Interviewer: The target is a bacterial C_GCAxxG_C_C family protein: MDAKKAVKRHLMRGSCCSEALIRFGLELLQEDEDERLTSAASALCNGMFSGGVCGGLTGGCLLLGMVDRSAAPELCQEFCEWFEVTFASQYASIHCRDILGEDPWNKIERCQPMIMEIADKCQELLVEHGLIEEVEG

The starting binder is a nanobody: QVQLVESGGGLVQPGGSLRLSCVDSRSNFRVLQSNWYRQAPGKERELVAALNDGGNTGYADSVKGRFTISRDNAKNTVYLQMRDLKPEDTAVYYCNLDYSSREDIDPWGQGTQVTVSS

Predicted starting complex, target first:
Amino acid sequence: MDAKKAVKRHLMRGSCCSEALIRFGLELLQEDEDERLTSAASALCNGMFSGGVCGGLTGGCLLLGMVDRSAAPELCQEFCEWFEVTFASQYASIHCRDILGEDPWNKIERCQPMIMEIADKCQELLVEHGLIEEVEG
Amino acid sequence: QVQLVESGGGLVQPGGSLRLSCVDSRSNFRVLQSNWYRQAPGKERELVAALNDGGNTGYADSVKGRFTISRDNAKNTVYLQMRDLKPEDTAVYYCNLDYSSREDIDPWGQGTQVTVSS
């Protein structure tokens, strides 16, 4: 599916970073909404509401884990390596407080595009590992 | 329970001014960032102005120098002062607040219509 468009839709409807990724994951798996899961995921948003580790990074790991527990260690290692090369090198940190910095526009210029790329990368990894089928449509 | 109420929109001529208000009824939460978005018919909702809790502001290129975001913490109200309005500013304007703690709230109010036409 168009992962970037799907997760952006969840963000614009009020889901925060990690929560939006989990809602995308449920949609990707063609599963119903799961309030306990999305509520739990929301606790990782905004660096656990303390400016800690990016909710896109932790949310991406949750997404990969919810699809296949046994594959999660390898998938998360690949995903985290990709995240560090792609974003952490650019922003000099994996922490929400540092990625957002002091410019209020970074929410749109950095975080929203980053979450969209994370959704796309997670889908790519899942397809490459044969855990989901890529649907043409 | 908690809601954002936008007001101050209307019909104005090009070059006119409007001041939008957004009243936040939630007084118990620290606001990390106040935002104004707008959505024109058939377009995606776009960020127009933002103000963080450190006092830093940001604006879309299309409105820089014409729009000013501010906040009155005593009234829990966020403002968008719009000057030199143009037809392309026609949209529904929404406020949106980022809080330091998570709550189950609708992030969007009803919005306030701004129409700029001669």
């Amino acid at each position: 599916m168009d992962a970037k468009k799907a997760v952006k839709r969840h963000l614009m409807r009020g889901s925060c970073c990690s929560e939006a990724l989990i809602r995308f994951g449920l949609e990707l798996l063609q599963e119903d909404e799961d309030e306990r899961l999305t509520s739990a995921a929301s606790a990782l948003c905004n660096g656990m509401f303390s400016g800690g580790v990016c909710g896109g990074l932790t949310g991406g790991c949750l997404l990969l884990g919810m699809v296949d527990r046994s594959a999660a260690p390898e998938l998360c290692q690949e995903f985290c390596e990709w995240f560090e090369v792609t974003f952490a090198s650019q922003y000099a940190s994996i922490h929400c407080r540092d990625i957002l910095g002091e410019d209020p526009w970074n929410k749109i210029e950095r975080c929203q595009p980053m979450i969209m790329e994370i959704a796309d990368k997670c889908q790519e990894l899942l397809v490459e590992h044969g855990l989901i089928e890529e649907v043409e449509g | 329970q908690v809601q954002l109420v936008e007001s101050g929109g209307g019909l104005v001529q090009p070059g006119g001014s409007l001041r939008l208000s957004c009243v936040d009824s939630r007084s118990n939460f620290r606001v990390l960032q106040s935002n104004w978005y707008r959505q024109a018919p058939g377009k995606e909702r776009e960020l127009v102005a933002a103000l963080n809790d450190g006092g830093n502001t940001g604006y879309a290129d299309s409105v820089k120098g014409r729009f000013t975001i501010s906040r009155d913490n005593a009234k829990n109200t966020v403002y968008l002062q719009m000057r030199d309005l143009k037809p392309e500013d026609t949209a529904v304007y929404y406020c949106n607040l980022d809080y330091s703690s998570r709550e189950d709230i609708d992030p969007w109010g009803q919005g306030t219509q701004v129409t700029v036409s001669s």

Designer: Every structure and outcome here is a computed prediction, with nothing measured in a lab.

Interviewer: The first step is Ala50Tyr/Asn52Leu in the binder's CDR2. Ala50 rests against target Pro104 and Trp105, while Asn52 contacts that proline and hydrogen-bonds to the backbone of target Glu102. Is this bad news for binding?

Designer: Yes, the prediction is far worse, with no reliable placement of the binder. Tyrosine may crowd the site, and leucine cannot make that hydrogen bond, but their effects can't be separated. The starting design remains our template.

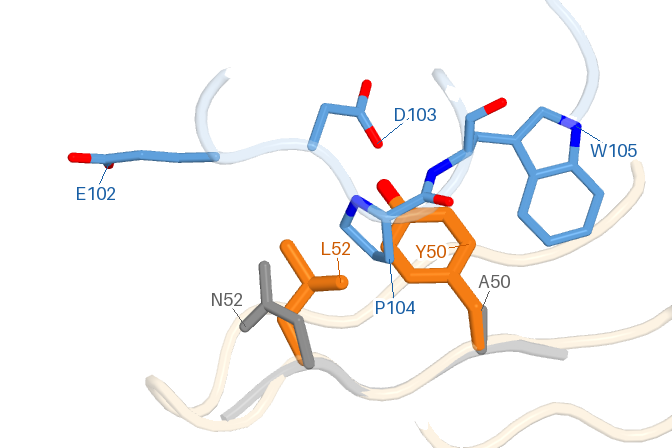
Ala50Tyr/Asn52Leu overlaid on the earlier pose by target Glu102 to Trp105, with old side chains gray, new ones orange and target residues blue. The close-ups each come from a single predicted structure, whose polar contacts are dashed; a bond that most other predictions lack is treated as absent in the text.

Interviewer: Binder Ser100, in CDR3, only grazes target Phe49. Is Ser100Gln likely to be harmful?

Designer: No, it is predicted to help, and becomes the template. Glutamine also just grazes Phe49. Elsewhere, binder Pro107 gains contact with target Arg13, and binder Glu44 loses its salt bridge to target Lys8. These changes don't clearly explain the gain.

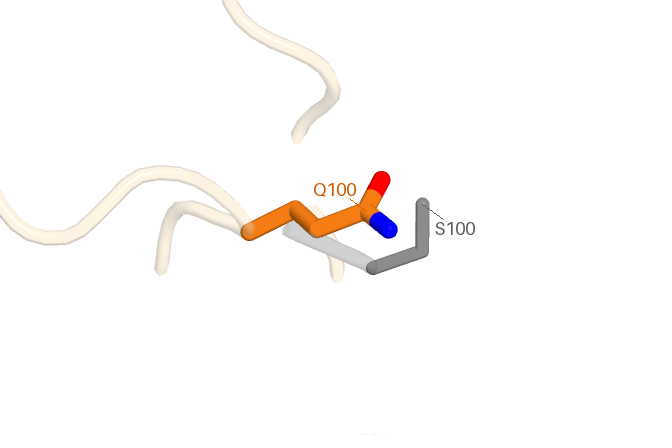
Ser100Gln, with no target residue near enough to show.

Interviewer: Binder Ser101 has no lasting target contact. Does Ser101Gly gain or lose affinity?

Designer: Neither; predicted affinity is about the same, and the template stays. Glycine finds no steady partner either, suggesting the serine side chain contributes little.

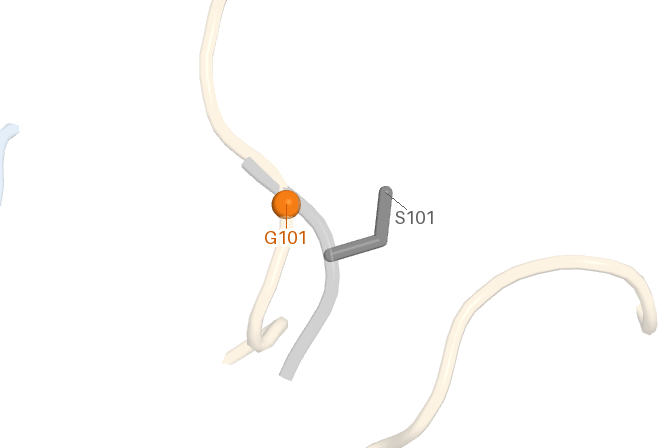
Ser101Gly, with no target residue in range.

Interviewer: Gln100Gly/Ser101Gly pairs that mutation with removing the glutamine that brushes target Phe49. Would you anticipate weaker binding?

Designer: No, I'd expect better binding, and both glycines join the template. Gly100 lightly touches target Cys16 and Phe49, and Gly101 skims target Gly14, Ser15, Cys16 and Glu19. Binder Arg102 gains a backbone-to-backbone hydrogen bond with target Gly14, and binder Glu103 settles against target His10 and Ser15. Since Ser101Gly alone is neutral, Gly100 matters, by itself or with its neighbor. Glycine's backbone freedom may let the loop fit closer.

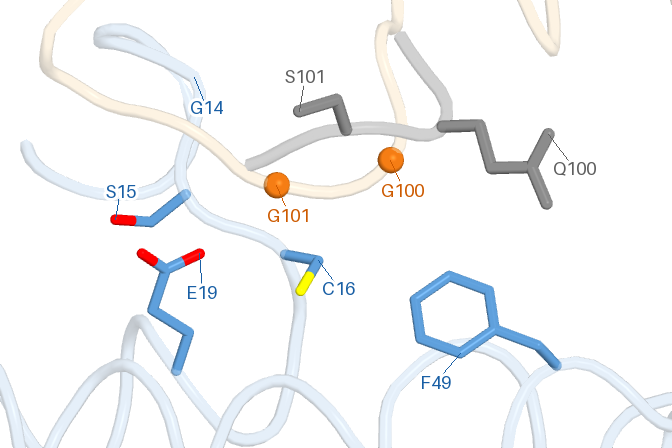
Gln100Gly/Ser101Gly near target Gly14, Ser15, Cys16, Glu19 and Phe49, with the old binder overlaid on the new pose.

Interviewer: Binder Pro107 lies against target Arg13. Up, down or flat: binding after Pro107Lys?

Designer: Down, in the prediction, so proline stays. Lysine contacts target Gly14 instead, and binder Arg102 loses its backbone bond to that glycine. Proline's rigid ring may help hold CDR3 in shape.

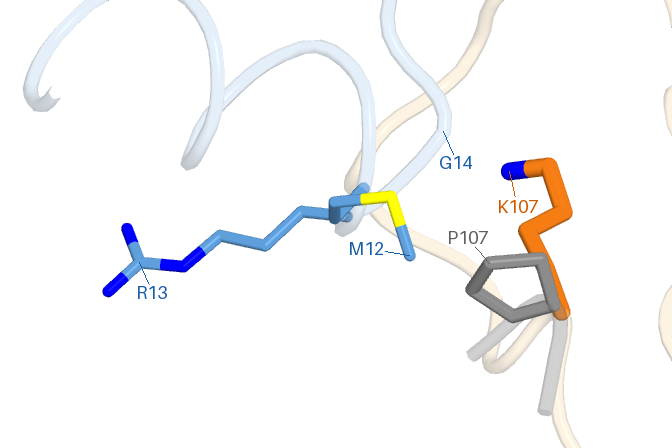
Pro107Lys beside target Met12, Arg13 and Gly14.

Interviewer: Binder Gly58, in CDR2, has slight contact with target Pro104 and Trp105. Is Gly58Leu predicted to strengthen or weaken binding?

Designer: To weaken it greatly, so we keep glycine. No dependable complex emerges. There is probably no room for a bulky side chain so close to the target.

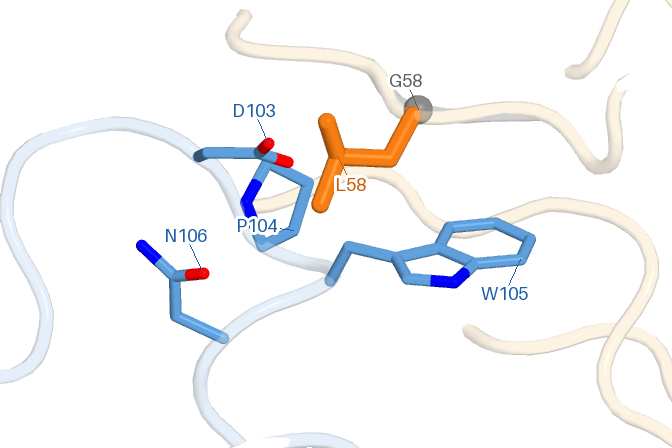
Gly58Leu overlaid on the earlier pose, near target Asp103 to Asn106.

Interviewer: Next door, binder Tyr59 just reaches target Trp105. Is Tyr59Leu bad news?

Designer: Neither good nor bad, as modelled, and the template is unchanged. Leucine keeps the same faint contact, so the aromatic ring seems dispensable.

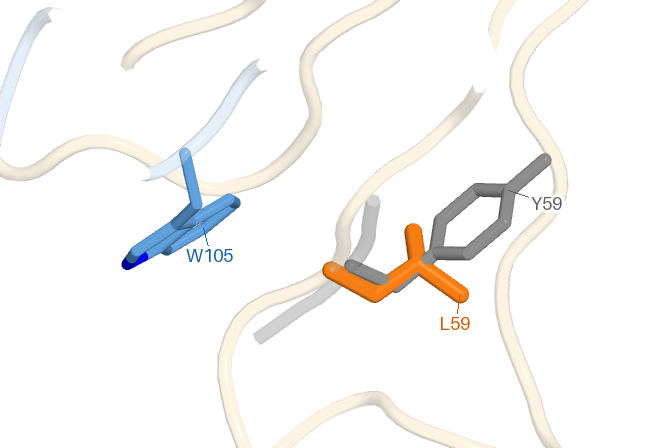
Tyr59Leu beside target Trp105.

Interviewer: Binder Thr57 brushes target Pro104. Is Thr57Ser likely to harm binding?

Designer: No, it is predicted to be neutral and isn't carried forward. Serine brushes the same proline, suggesting threonine's extra methyl group adds little.

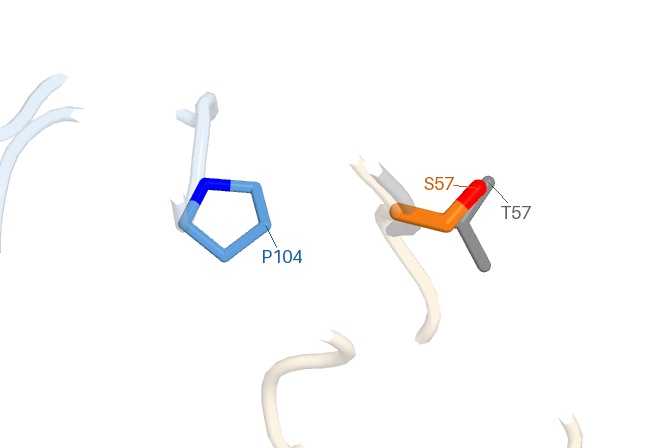
Thr57Ser beside target Pro104.

Interviewer: Binder Asp98, in CDR3, forms a salt bridge with target Lys107. Tell me whether Asp98Thr gains or loses affinity.

Designer: It loses a great deal of predicted affinity, so aspartate stays. The binder's placement becomes uncertain. Uncharged threonine cannot form the salt bridge, which probably anchors the interface.

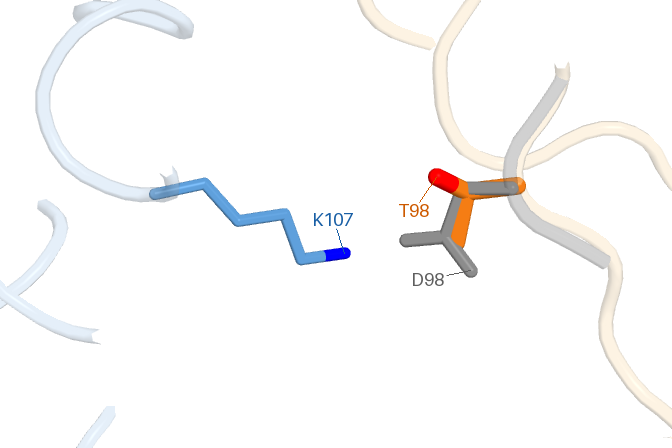
Asp98Thr overlaid on the earlier pose, beside target Lys107.

Interviewer: Binder Asn56, in CDR2, sits against target Glu102. Would you anticipate Asn56Ser binding less well than the template?

Designer: No, comparable binding is expected, and we keep asparagine. Serine only skims target Glu102 and Pro104, while binder Leu32 gains contact with target Phe49. Either the changes offset each other or asparagine's contact is worth little.

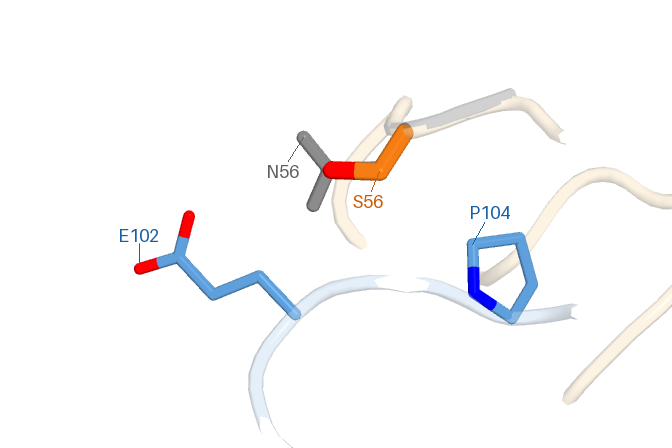
Asn56Ser near target Glu102 and Pro104.

Interviewer: Back to binder Tyr59, at the edge of target Trp105. Up, down or flat after Tyr59Gly?

Designer: Computed binding is flat, so the template holds. The light contact survives even without a side chain, which suggests it comes from the backbone.

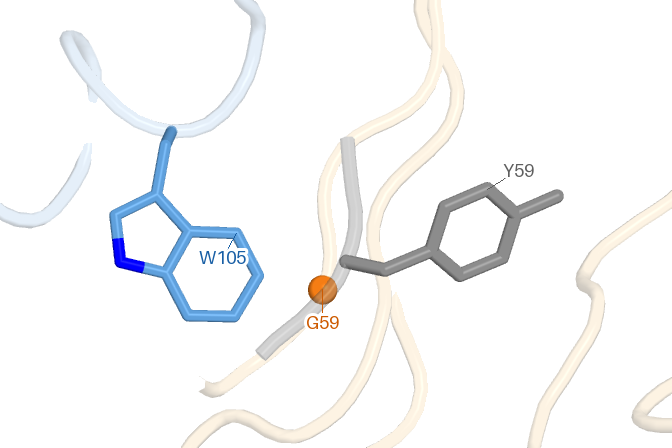
Tyr59Gly beside target Trp105.

Interviewer: Binder Arg102 hydrogen-bonds to target Gly14, backbone to backbone. Is Arg102Gly predicted to strengthen or weaken binding?

Designer: To strengthen it, making this the new template. Gly102's backbone hydrogen-bonds to target Glu19, and binder Leu32 comes against target Phe49. A third consecutive glycine plausibly lets the loop turn its backbone toward the glutamate.

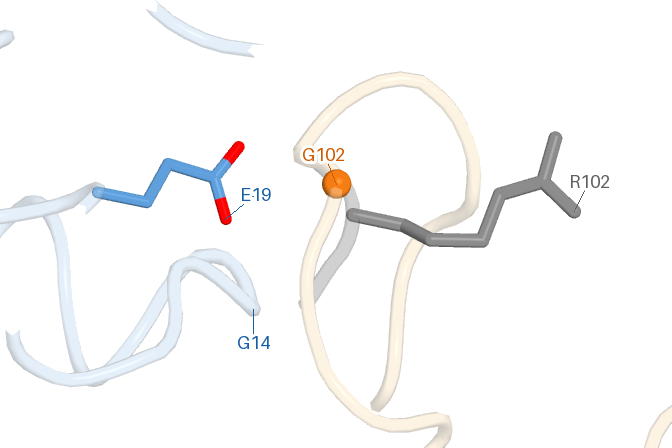
Arg102Gly near target Gly14 and Glu19.

Interviewer: Binder Leu32, in CDR1, now leans on target Phe49. Binder Glu103 nestles among target His10, Arg13, Ser15 and Arg23, with hydrogen bonds to His10 and Ser15 and a salt bridge to Arg23. Is Leu32Arg/Glu103Leu bad news?

Designer: Yes, predicted binding is far worse, and both mutations are dropped. Arg32 merely grazes target Asn46 and Phe49, and Leu103 has no steady partner. New contacts from binder Tyr37 to target Met12, and from binder Gly100's backbone to target Asn46, don't compensate. Losing glutamate's polar network is a likely cost, but so is putting a charge at a hydrophobic contact.

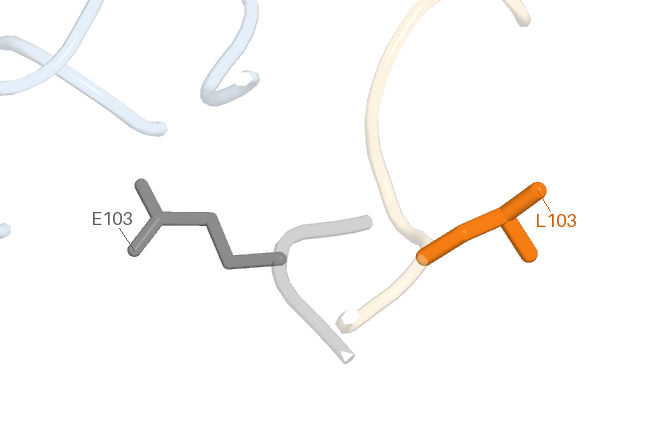
Glu103Leu, with the old binder overlaid on the new pose and no target residue in range.

Interviewer: Binder Tyr59 grazes target Trp105, and binder Gly101 skims target Gly14 to Cys16 and Glu19. Is Tyr59Lys/Gly101His likely to be harmful?

Designer: Yes, severely so in the prediction, and the template stays. Lys59 still grazes Trp105, while His101 lightly touches target Gly14, Cys16, Glu19 and Phe49. Binder Leu32 and Glu103 lose their packing against target Phe49 and His10, respectively, and binder Asp104 approaches the like-charged target Glu35. Since position 59 tolerates other changes, I suspect histidine displaces CDR3, though neither mutation is tested alone.

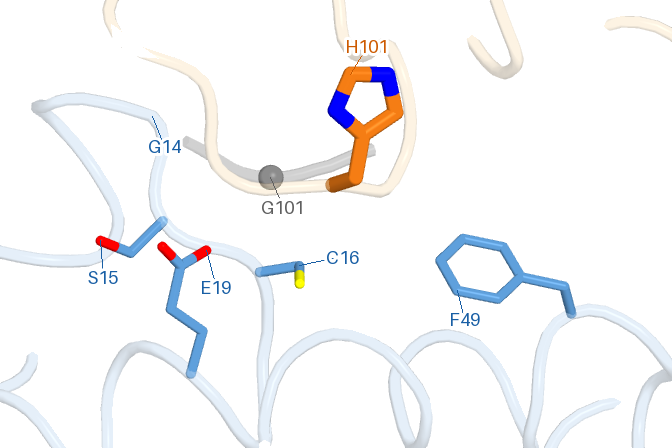
Gly101His near target Gly14, Ser15, Cys16, Glu19 and Phe49.

Interviewer: Tyr59Phe removes just the hydroxyl from that binder tyrosine by target Trp105. Does it gain or lose affinity?

Designer: Neither; modelled affinity hardly moves, so tyrosine remains. Phenylalanine makes the same marginal contact, consistent with the leucine and glycine variants.

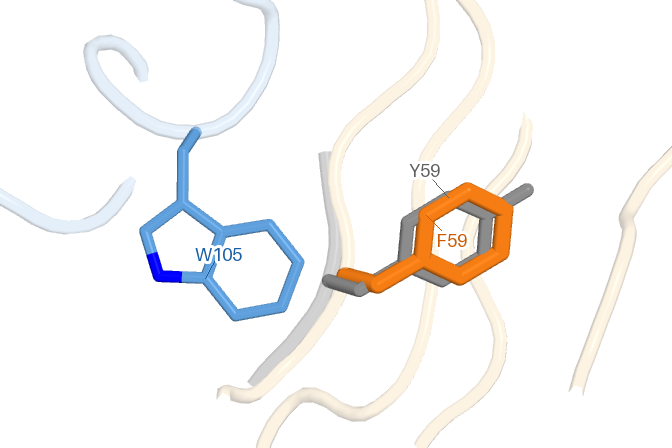
Tyr59Phe beside target Trp105.

Interviewer: Binder Asn56 contacts target Glu102 and hydrogen-bonds to its backbone, while binder Gly58 brushes target Asp103, Pro104 and Trp105. Would you anticipate weaker binding from Asn56Arg/Gly58Trp?

Designer: Yes, much weaker binding is expected, and the pair is set aside. There is no trustworthy arrangement to inspect. Crowding at position 58 would fit the Gly58Leu result, though arginine may contribute too.

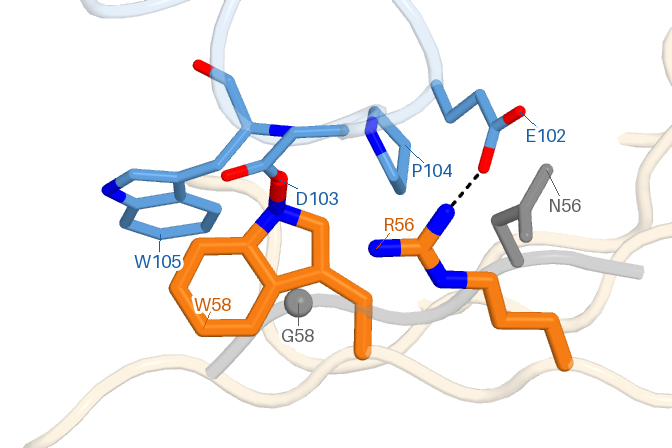
Asn56Arg/Gly58Trp overlaid on the earlier pose, near target Glu102 to Trp105.

Interviewer: Which design comes out best overall?

Designer: The one carrying Ser100Gly/Ser101Gly/Arg102Gly. It is predicted to bind far better than the start, with a confidently modelled interface. Its sequence is: QVQLVESGGGLVQPGGSLRLSCVDSRSNFRVLQSNWYRQAPGKERELVAALNDGGNTGYADSVKGRFTISRDNAKNTVYLQMRDLKPEDTAVYYCNLDYGGGEDIDPWGQGTQVTVSS

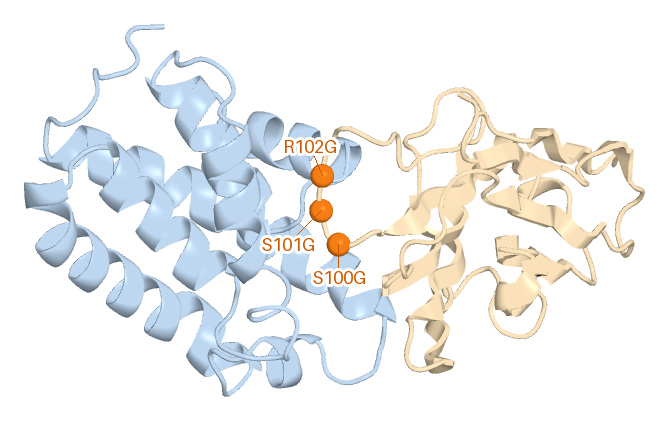
The final complex, with the target pale blue, the binder pale orange and Ser100Gly/Ser101Gly/Arg102Gly marked by orange spheres.

Interviewer: So what does this target want from a binder?

Designer: The predictions favor a close fit around target Pro104 and Trp105. Binder Leu47, Ala50 and Ala60 supply nonpolar contacts there, while the amide side chains of binder Gln33, Asn52 and Asn56 hydrogen-bond to the nearby target backbone. Binder Trp108 holds target Met12, and binder Leu32 covers target Phe49. Of these, only Asn56 is changed alone, and it tolerates serine.

In CDR3, they favor acidic side chains at 98 and 103, facing target Lys107 and Arg23, glycines at 100 to 102 near target Glu19, and proline at 107 against target Arg13. Binder position 57 accepts serine, and 59 accepts leucine, glycine or phenylalanine, without gain.

They argue against bulk at binder position 58 and against giving up Asp98 or Pro107. With less certainty, because the mutations come in pairs, they also discourage large side chains at 50 and 101, a charge at 32, and hydrophobic replacements for Asn52 or Glu103.